# Designing an antibody against a sigma factor domain

The target is the RNA polymerase sigma factor 70 region 4 type 2 domain-containing protein from Alphaproteobacteria.

Target sequence: METVADSVDDLVLIDESPDQERIAIGKSRLEHLTAGFQRLDPKTRAIVQGRRVDGLSTREVALREGVSVSAVEKRLAKAMLFLSAWMRNF

Starting antibody Fv, numbered sequentially along each chain: VH: QVELVQSGAEVKKPGESLKISCKGSGYTFTDDEIGWVRQAPGKGLEWMGEIDPDVSDIEYSPSFQGQVTISADKSISTAYLQWSSLKASDTAMYYCARLDMFTSYMDYWGQGTLVTVSS VL: DIALTQPASVSGSPGQSITISCTGTSSDGSKIGFASWYQQHPGKAPKLMIYENSKRPSGVSNRFSGSKSGNTASLTISGLQAEDEADYYCSSGGDKTGYVVFGGGTKLTVL

Computed backbone of the complex, before any changes:
Amino acid sequence: METVADSVDDLVLIDESPDQERIAIGKSRLEHLTAGFQRLDPKTRAIVQGRRVDGLSTREVALREGVSVSAVEKRLAKAMLFLSAWMRNF
Amino acid sequence: QVELVQSGAEVKKPGESLKISCKGSGYTFTDDEIGWVRQAPGKGLEWMGEIDPDVSDIEYSPSFQGQVTISADKSISTAYLQWSSLKASDTAMYYCARLDMFTSYMDYWGQGTLVTVSS
Amino acid sequence: DIALTQPASVSGSPGQSITISCTGTSSDGSKIGFASWYQQHPGKAPKLMIYENSKRPSGVSNRFSGSKSGNTASLTISGLQAEDEADYYCSSGGDKTGYVVFGGGTKLTVL
Repeated sequence: METVADSVDDLVLIDESPDQERIAIGKSRLEHLTAGFQRLDPKTRAIVQGRRVDGLSTREVALREGVSVSAVEKRLAKAMLFLSAWMRNF
Repeated sequence: QVELVQSGAEVKKPGESLKISCKGSGYTFTDDEIGWVRQAPGKGLEWMGEIDPDVSDIEYSPSFQGQVTISADKSISTAYLQWSSLKASDTAMYYCARLDMFTSYMDYWGQGTLVTVSS
Repeated sequence: DIALTQPASVSGSPGQSITISCTGTSSDGSKIGFASWYQQHPGKAPKLMIYENSKRPSGVSNRFSGSKSGNTASLTISGLQAEDEADYYCSSGGDKTGYVVFGGGTKLTVL
């Protein structure tokens, strides 16, 4: 049985004990995602952090980073495409 | 067949303004950034800054912030490097290069524009 | 701010292997990010030889290889040939900054 941790975590495990295998897979996926995040340049990481972790609007992130809203949107879109492809190679 | 073609060599006097250009062809100009690199005579490469011409997102090296202006006109696939008041120490070769946004490698380079600033 | 230090020169004989180092130093604890390497012959624009630490662009000989360990990137050229005589530059950003830095360059002489 797969358990999807909804908005916080998406973990699915089987084991000899399903819970242990799910936890191990979830930790490995998180480590892989973290590695992908580190491949982004610092400005793009700050934009992703602001939008996805800090809950800032696109306009608020643009103000904080000193760039246009369009620049924020483009970097965020490219980062999401990169991370999506990065996670498919897991 | 990606190509970056820069404007021709310039001979200027201190205090004059200058704007040099870099025209891209053979790729979608707005898909990549353009970086500017300085090389003084007999010296190494120095990254000056970069622009995403699609949205005019510009980053300057701290060493060049306030010293030059980087701009682009995406309708003609052209990036620019500009001085309001040249100094003799601005004498150098200036390269543009196509630049990856995330990992900052420069895979295609212009031929260079030699700028000579002397009395 | 991160600075990249390369040896000023290296030399080798045809057929030998050489390695050029590129080490990051900083006052703010920054480490090098992804490294790239450029070859420049006199009077020519630089040419990308290695990107993202170890990847070769199409058309670059497999005699050129790159690696990164800790805060040092390395370019290794095997089977040295006379045409390899050039200046070599490493480039990287800091892991905490958004701007790019070049190393001071290394002159390779093939003797």

Every structure and binding outcome here comes from prediction rather than measurement.

## Heavy CDR-H2 and light CDR-L1

Heavy Asp54 lies against the target's Lys74 and forms a salt bridge with it. Does D54Y favour or disfavour binding? It strongly disfavours predicted binding, so the starting design remains the parent sequence. The variant cannot be placed reliably on the target, plausibly because tyrosine offers the lysine no negative charge.

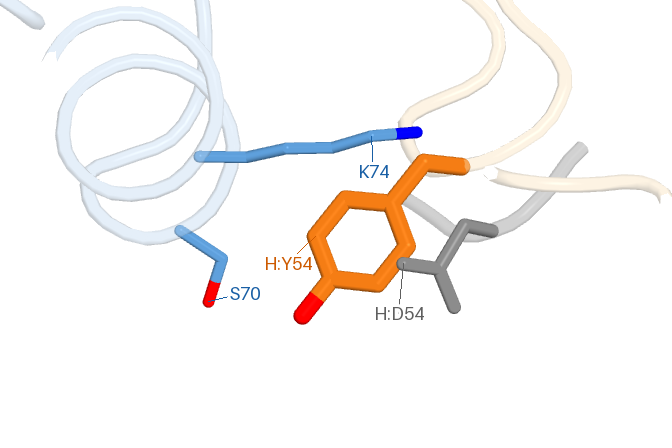
Heavy D54Y, with the old side chain gray, the new one orange and the target's Ser70 and Lys74 blue. In every panel, a dashed line is a polar contact in that particular model; the description keeps to bonds found in a majority of the models.

Light Phe34 rests against the target's Arg39. Should the F34M design bind worse than the parent sequence? No, it is predicted to bind far better, and it becomes the new parent sequence. Methionine keeps the Arg39 contact, while heavy Asp31 loses a backbone hydrogen bond to target Lys78. The contacts do not explain the gain, though a flexible chain may fit beside arginine better than a rigid ring.

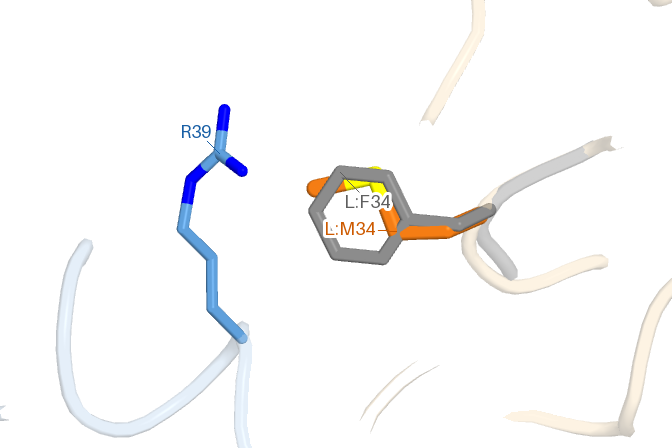
Light F34M beside the target's Arg39.

Heavy Val55 sits against Ser70 and Ala71 on a target helix. Is the antibody a worse binder after V55N? Yes, it is expected to bind far worse, and no dependable complex emerges. This small patch probably suits a compact nonpolar group better than an amide that needs hydrogen-bond partners.

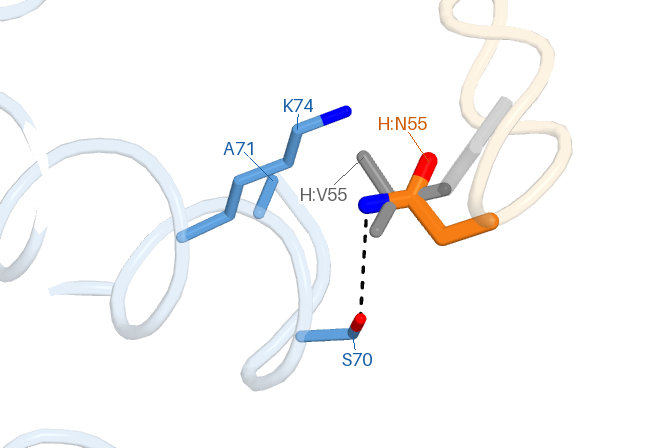
Heavy V55N with the target's Ser70, Ala71 and Lys74.

Consider heavy D52L, which replaces another aspartate that touches target Lys74 and pairs with its charge. Does it raise, lower or preserve binding? It lowers predicted binding sharply, leaving the antibody's placement uncertain. Leucine branches much as aspartate does but is nonpolar, which points to the lost salt bridge as the cause.

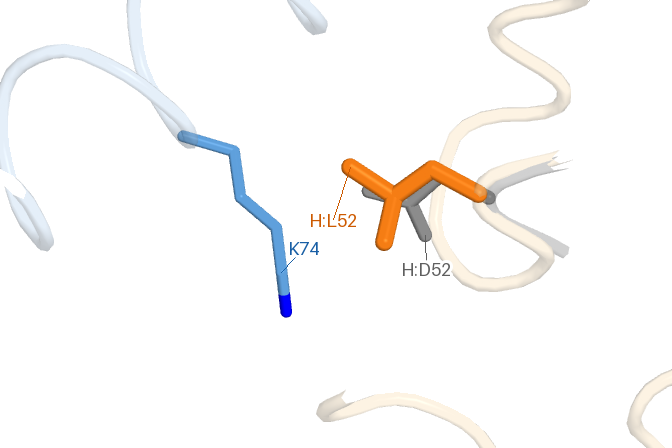
Heavy D52L beside the target's Lys74.

## Around the target's Arg75, Arg39 and Lys74

Heavy Met101 lies along the target's Arg75 and Lys78. Could M101I give the antibody a tighter hold? No, the modelled hold is far looser, with no trustworthy bound arrangement. Both residues are hydrophobic, so shape may be the issue: isoleucine branches near the backbone and lacks methionine's flexible reach.

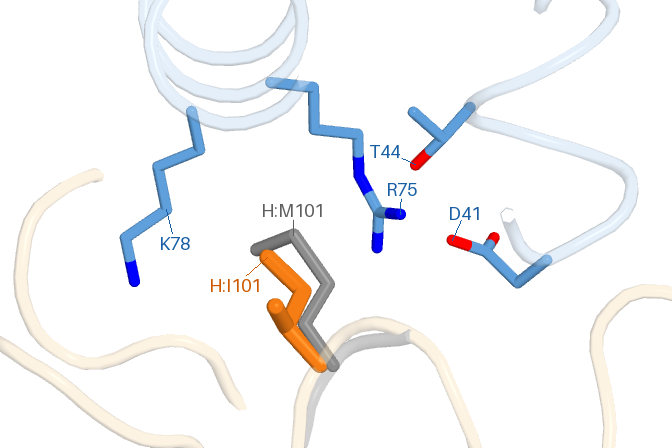
Heavy M101I among the target's Asp41, Thr44, Arg75 and Lys78.

Light Met34 now supplies the packing against target Arg39. Does M34Y favour or disfavour binding? It heavily disfavours computed binding, so methionine stays. Tyrosine still touches Arg39, and heavy Asp31 even regains its bond to target Lys78. With both phenylalanine and tyrosine trailing methionine, an aromatic ring seems a poorer fit here.

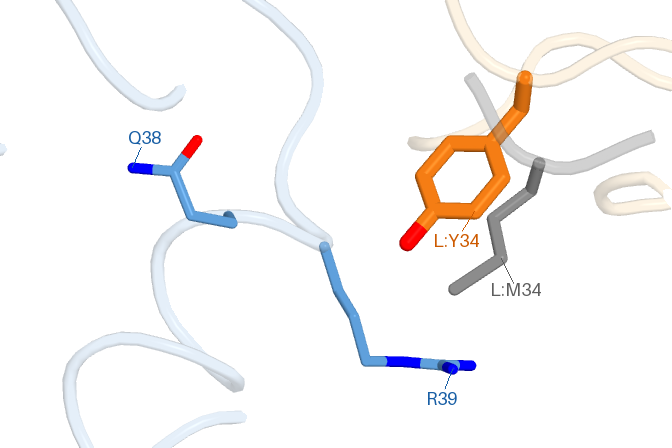
Light M34Y near the target's Gln38 and Arg39.

Heavy Asp54 still pairs with target Lys74. Should D54Y, now combined with light Met34, bind worse than the parent sequence? Yes, it is predicted to be far worse, again without a reliable placement. The improvement on the light chain apparently cannot make up for losing this acid.

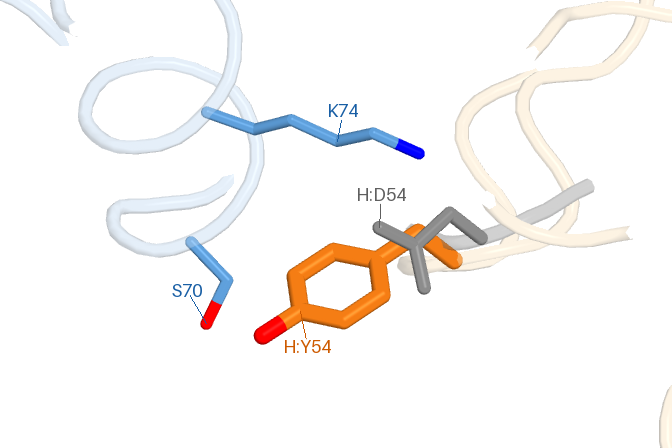
Heavy D54Y with the target's Ser70 and Lys74.

## The CDR3 loops and their neighbours

The next design combines heavy T30F, I58D and F102A. On the target, Thr30 makes a backbone hydrogen bond to Lys74, Ile58 grazes Lys43, and Phe102 nestles among Leu40, Thr44, Lys78 and Phe82. Is this a worse binder than the parent sequence? Yes, far worse in the prediction.

Phe30 keeps the backbone bond, Asp58 has no lasting contact, and Ala102 makes only a backbone hydrogen bond with target Asp41. Heavy Asp32 and Met101 gain contacts, while heavy Asp52, Asp54 and Val55 lose some packing. Removing the large ring is a likely cause, but the replacements are not tested separately.

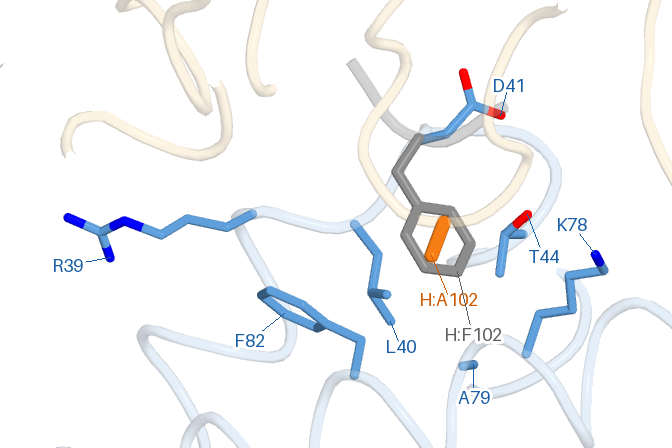
Heavy F102A amid target residues including Leu40, Asp41, Thr44, Lys78 and Phe82.

Consider light D95L, where the aspartate makes a backbone hydrogen bond to target Arg45. Does it raise, lower or preserve binding? It greatly lowers predicted binding, and the complex is too uncertain to read contacts from. A backbone bond could survive a side-chain swap, so the trouble may be a greasy group in polar surroundings.

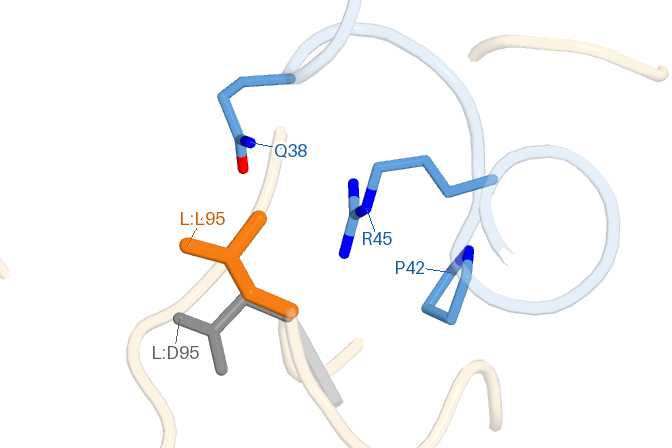
Light D95L laid onto the earlier design's pose, with the target's Gln38, Pro42 and Arg45.

Heavy Ser104 has no consistent contact with the target. Could S104K tighten the hold? Yes, the predicted hold is tighter, and this design becomes the parent sequence. Lysine reaches target Asp41 and rests against it, although it also approaches the positive Arg75. The added contact with an acidic residue may outweigh that repulsion.

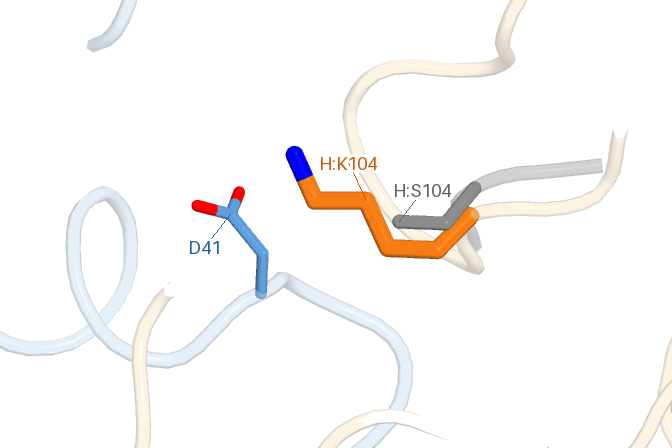
Heavy S104K beside the target's Asp41.

## The charged contacts

Heavy D54E and I58V come together with light E52D. Heavy Asp54 forms a salt bridge with target Lys74, light Glu52 forms one with target Arg39, and heavy Ile58 makes no regular contact. Do these conservative replacements favour or disfavour binding? They strongly disfavour predicted binding. Both salt bridges survive and Val58 remains unengaged, so the contacts leave the loss unexplained. The length of the acids may matter, but no single replacement can be blamed.

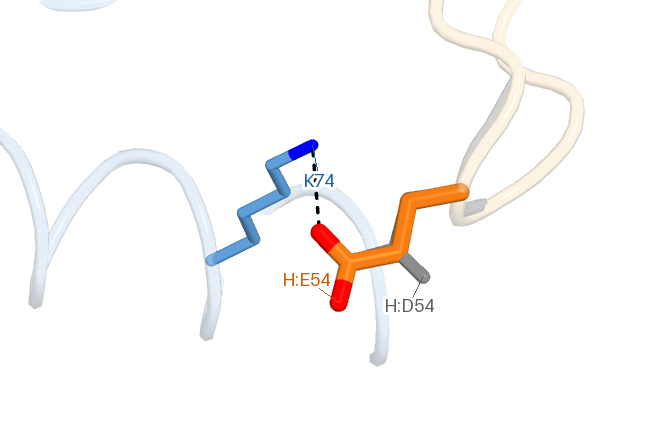
Heavy D54E beside the target's Lys74.

Heavy Asp57 bridges the target's Lys43 and Arg75 while touching Ala71. Should D57E bind worse than the parent sequence? Yes, it is expected to bind far worse. Glutamate keeps the Arg75 bridge but merely touches Lys43, and it comes near the negative Asp41. The antibody shifts, gaining some contacts and losing others, including the salt bridge from heavy Glu33 to target Arg75. The extra methylene seems to put this charged network out of register.

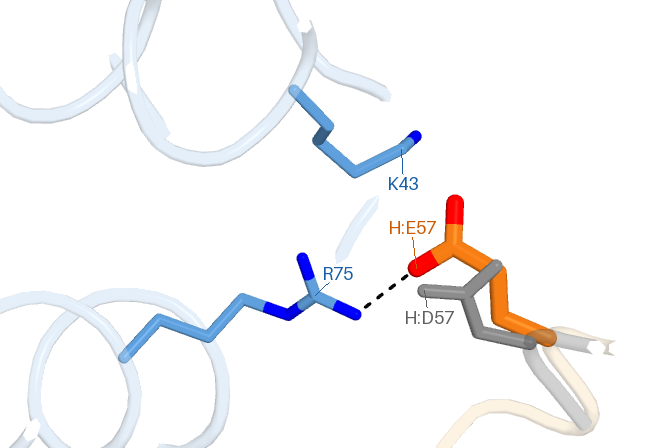
Heavy D57E with the target's Lys43 and Arg75, the old binder laid onto the new pose.

Heavy Met101 still leans on target Arg75 and Lys78. Is the antibody a worse binder after M101R? Yes, its computed binding is far weaker. The new arginine touches Arg75 but no longer Lys78, and heavy Asp57 loses its bridge to target Lys43. Pressing a positive charge against Arg75 is probably costly.

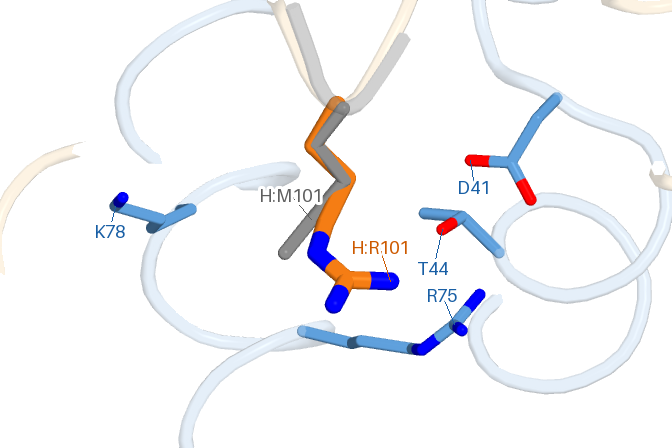
Heavy M101R among the target's Asp41, Thr44, Arg75 and Lys78.

Consider heavy T30R with light E52R and K55F. Heavy Thr30 has its backbone bond to target Lys74, light Glu52 pairs with target Arg39, and light Lys55 puts a positive charge near that arginine. Does the combination raise, lower or preserve binding? It lowers predicted binding steeply. Arg30 retains the backbone bond and Phe55 makes no stable contact, while Arg52 faces Arg39 with a like charge. Turning attraction into repulsion is the likeliest cause, though this design does not isolate it.

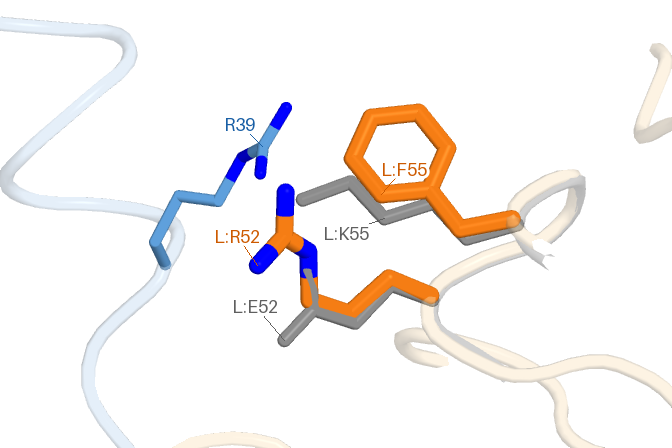
Light E52R and K55F around the target's Arg39.

## Light CDR-L3 and the heavy-chain loops

Another design joins heavy L99Q with light G94D and D95Q. Heavy Leu99 has no persistent target contact, light Gly94 just brushes target Pro42, and light Asp95 has its backbone bond to target Arg45. Could these give a tighter hold? Yes, the modelled hold is tighter, and all three enter the parent sequence. Gln99 remains unengaged and Asp94 only skims Pro42, while Gln95 keeps the backbone bond and adds a hydrogen bond to Arg45. That bond may help, but the credit belongs to the group.

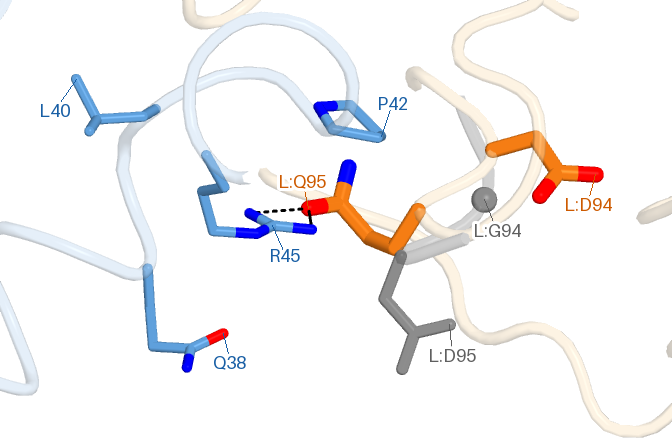
Light D95Q and G94D with the target's Gln38, Leu40, Pro42 and Arg45.

Heavy Phe102 now contacts the target's Leu40, Thr44, Lys78, Ala79 and Phe82, with a backbone bond to Asp41. Does F102L favour or disfavour binding? It disfavours predicted binding by a wide margin. Leucine keeps all of these except Ala79. Contacts appear elsewhere, but heavy Asp52 and Asp54 lose their packing against target Lys74, as does heavy Val55 against target Ser70. The same losses accompany the design containing Ala102, suggesting that the ring helps seat CDR-H2 too.

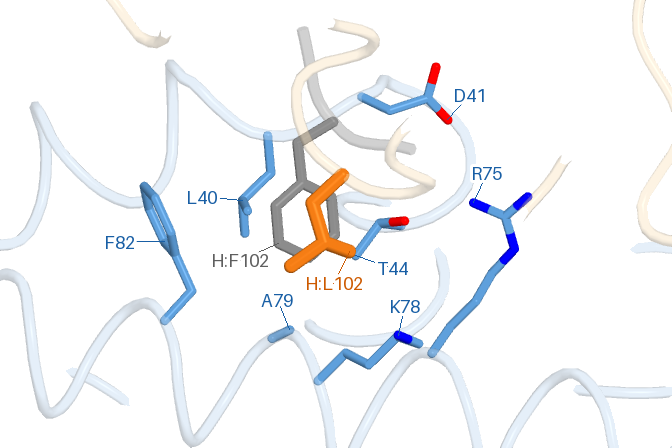
Heavy F102L amid target residues including Leu40, Thr44, Lys78, Ala79 and Phe82.

Heavy Asp57 still links target Lys43 and Arg75 and touches Ala71. Should D57S bind worse than the parent sequence? Yes, it is predicted to bind far worse, and no convincing complex results. Serine is short and neutral, so it presumably cannot stand in for those salt bridges.

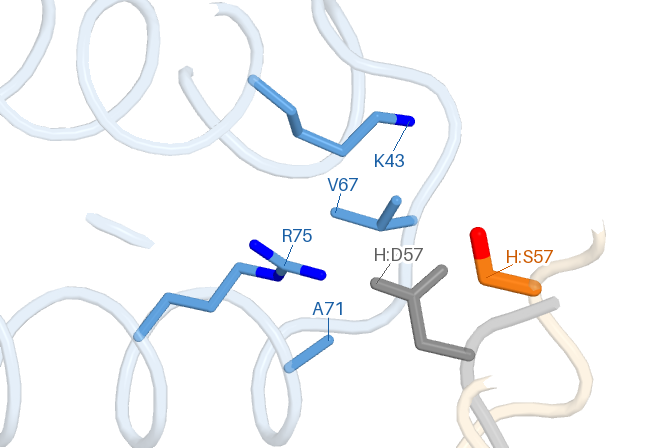
Heavy D57S with the target's Lys43, Val67, Ala71 and Arg75.

## The whole interface

The best design carries heavy L99Q and S104K with light F34M, G94D and D95Q. It is predicted to bind far better than the start, with a confidently modelled interface.

Its sequence: VH: QVELVQSGAEVKKPGESLKISCKGSGYTFTDDEIGWVRQAPGKGLEWMGEIDPDVSDIEYSPSFQGQVTISADKSISTAYLQWSSLKASDTAMYYCARQDMFTKYMDYWGQGTLVTVSS VL: DIALTQPASVSGSPGQSITISCTGTSSDGSKIGMASWYQQHPGKAPKLMIYENSKRPSGVSNRFSGSKSGNTASLTISGLQAEDEADYYCSSGDQKTGYVVFGGGTKLTVL

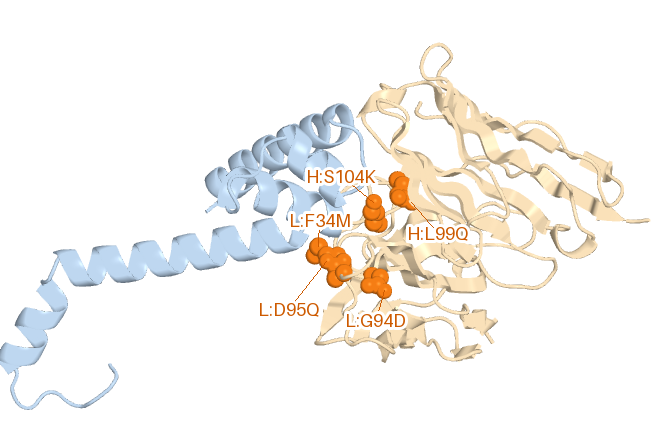
The final complex, with the target pale blue, the antibody pale orange and side chains that differ from the start as orange spheres.

The predictions favour precisely placed acids against this positively charged site. Heavy Asp52 and Asp54 meet target Lys74, and heavy Asp57 spans target Lys43 and Arg75, where neither glutamate nor serine substitutes. Heavy Glu33, heavy Glu59 and light Glu52 add salt bridges, though none is tested alone.

For packing, they favour a large aromatic ring at heavy 102, compact valine at heavy 55, and flexible, neutral methionine at heavy 101 and light 34. Lysine is preferred to serine at heavy 104, although its contact with target Asp41 does not persist in the final model. Light 95 seems to suit a polar side chain near target Arg45, with glutamine supported only alongside its companion replacements.

The predictions argue against removing the CDR-H2 aspartates, lengthening heavy Asp57, shrinking heavy Phe102, and putting isoleucine or arginine at heavy 101. On the light chain, they discourage a ring at 34, leucine at 95 and probably a positive charge at 52.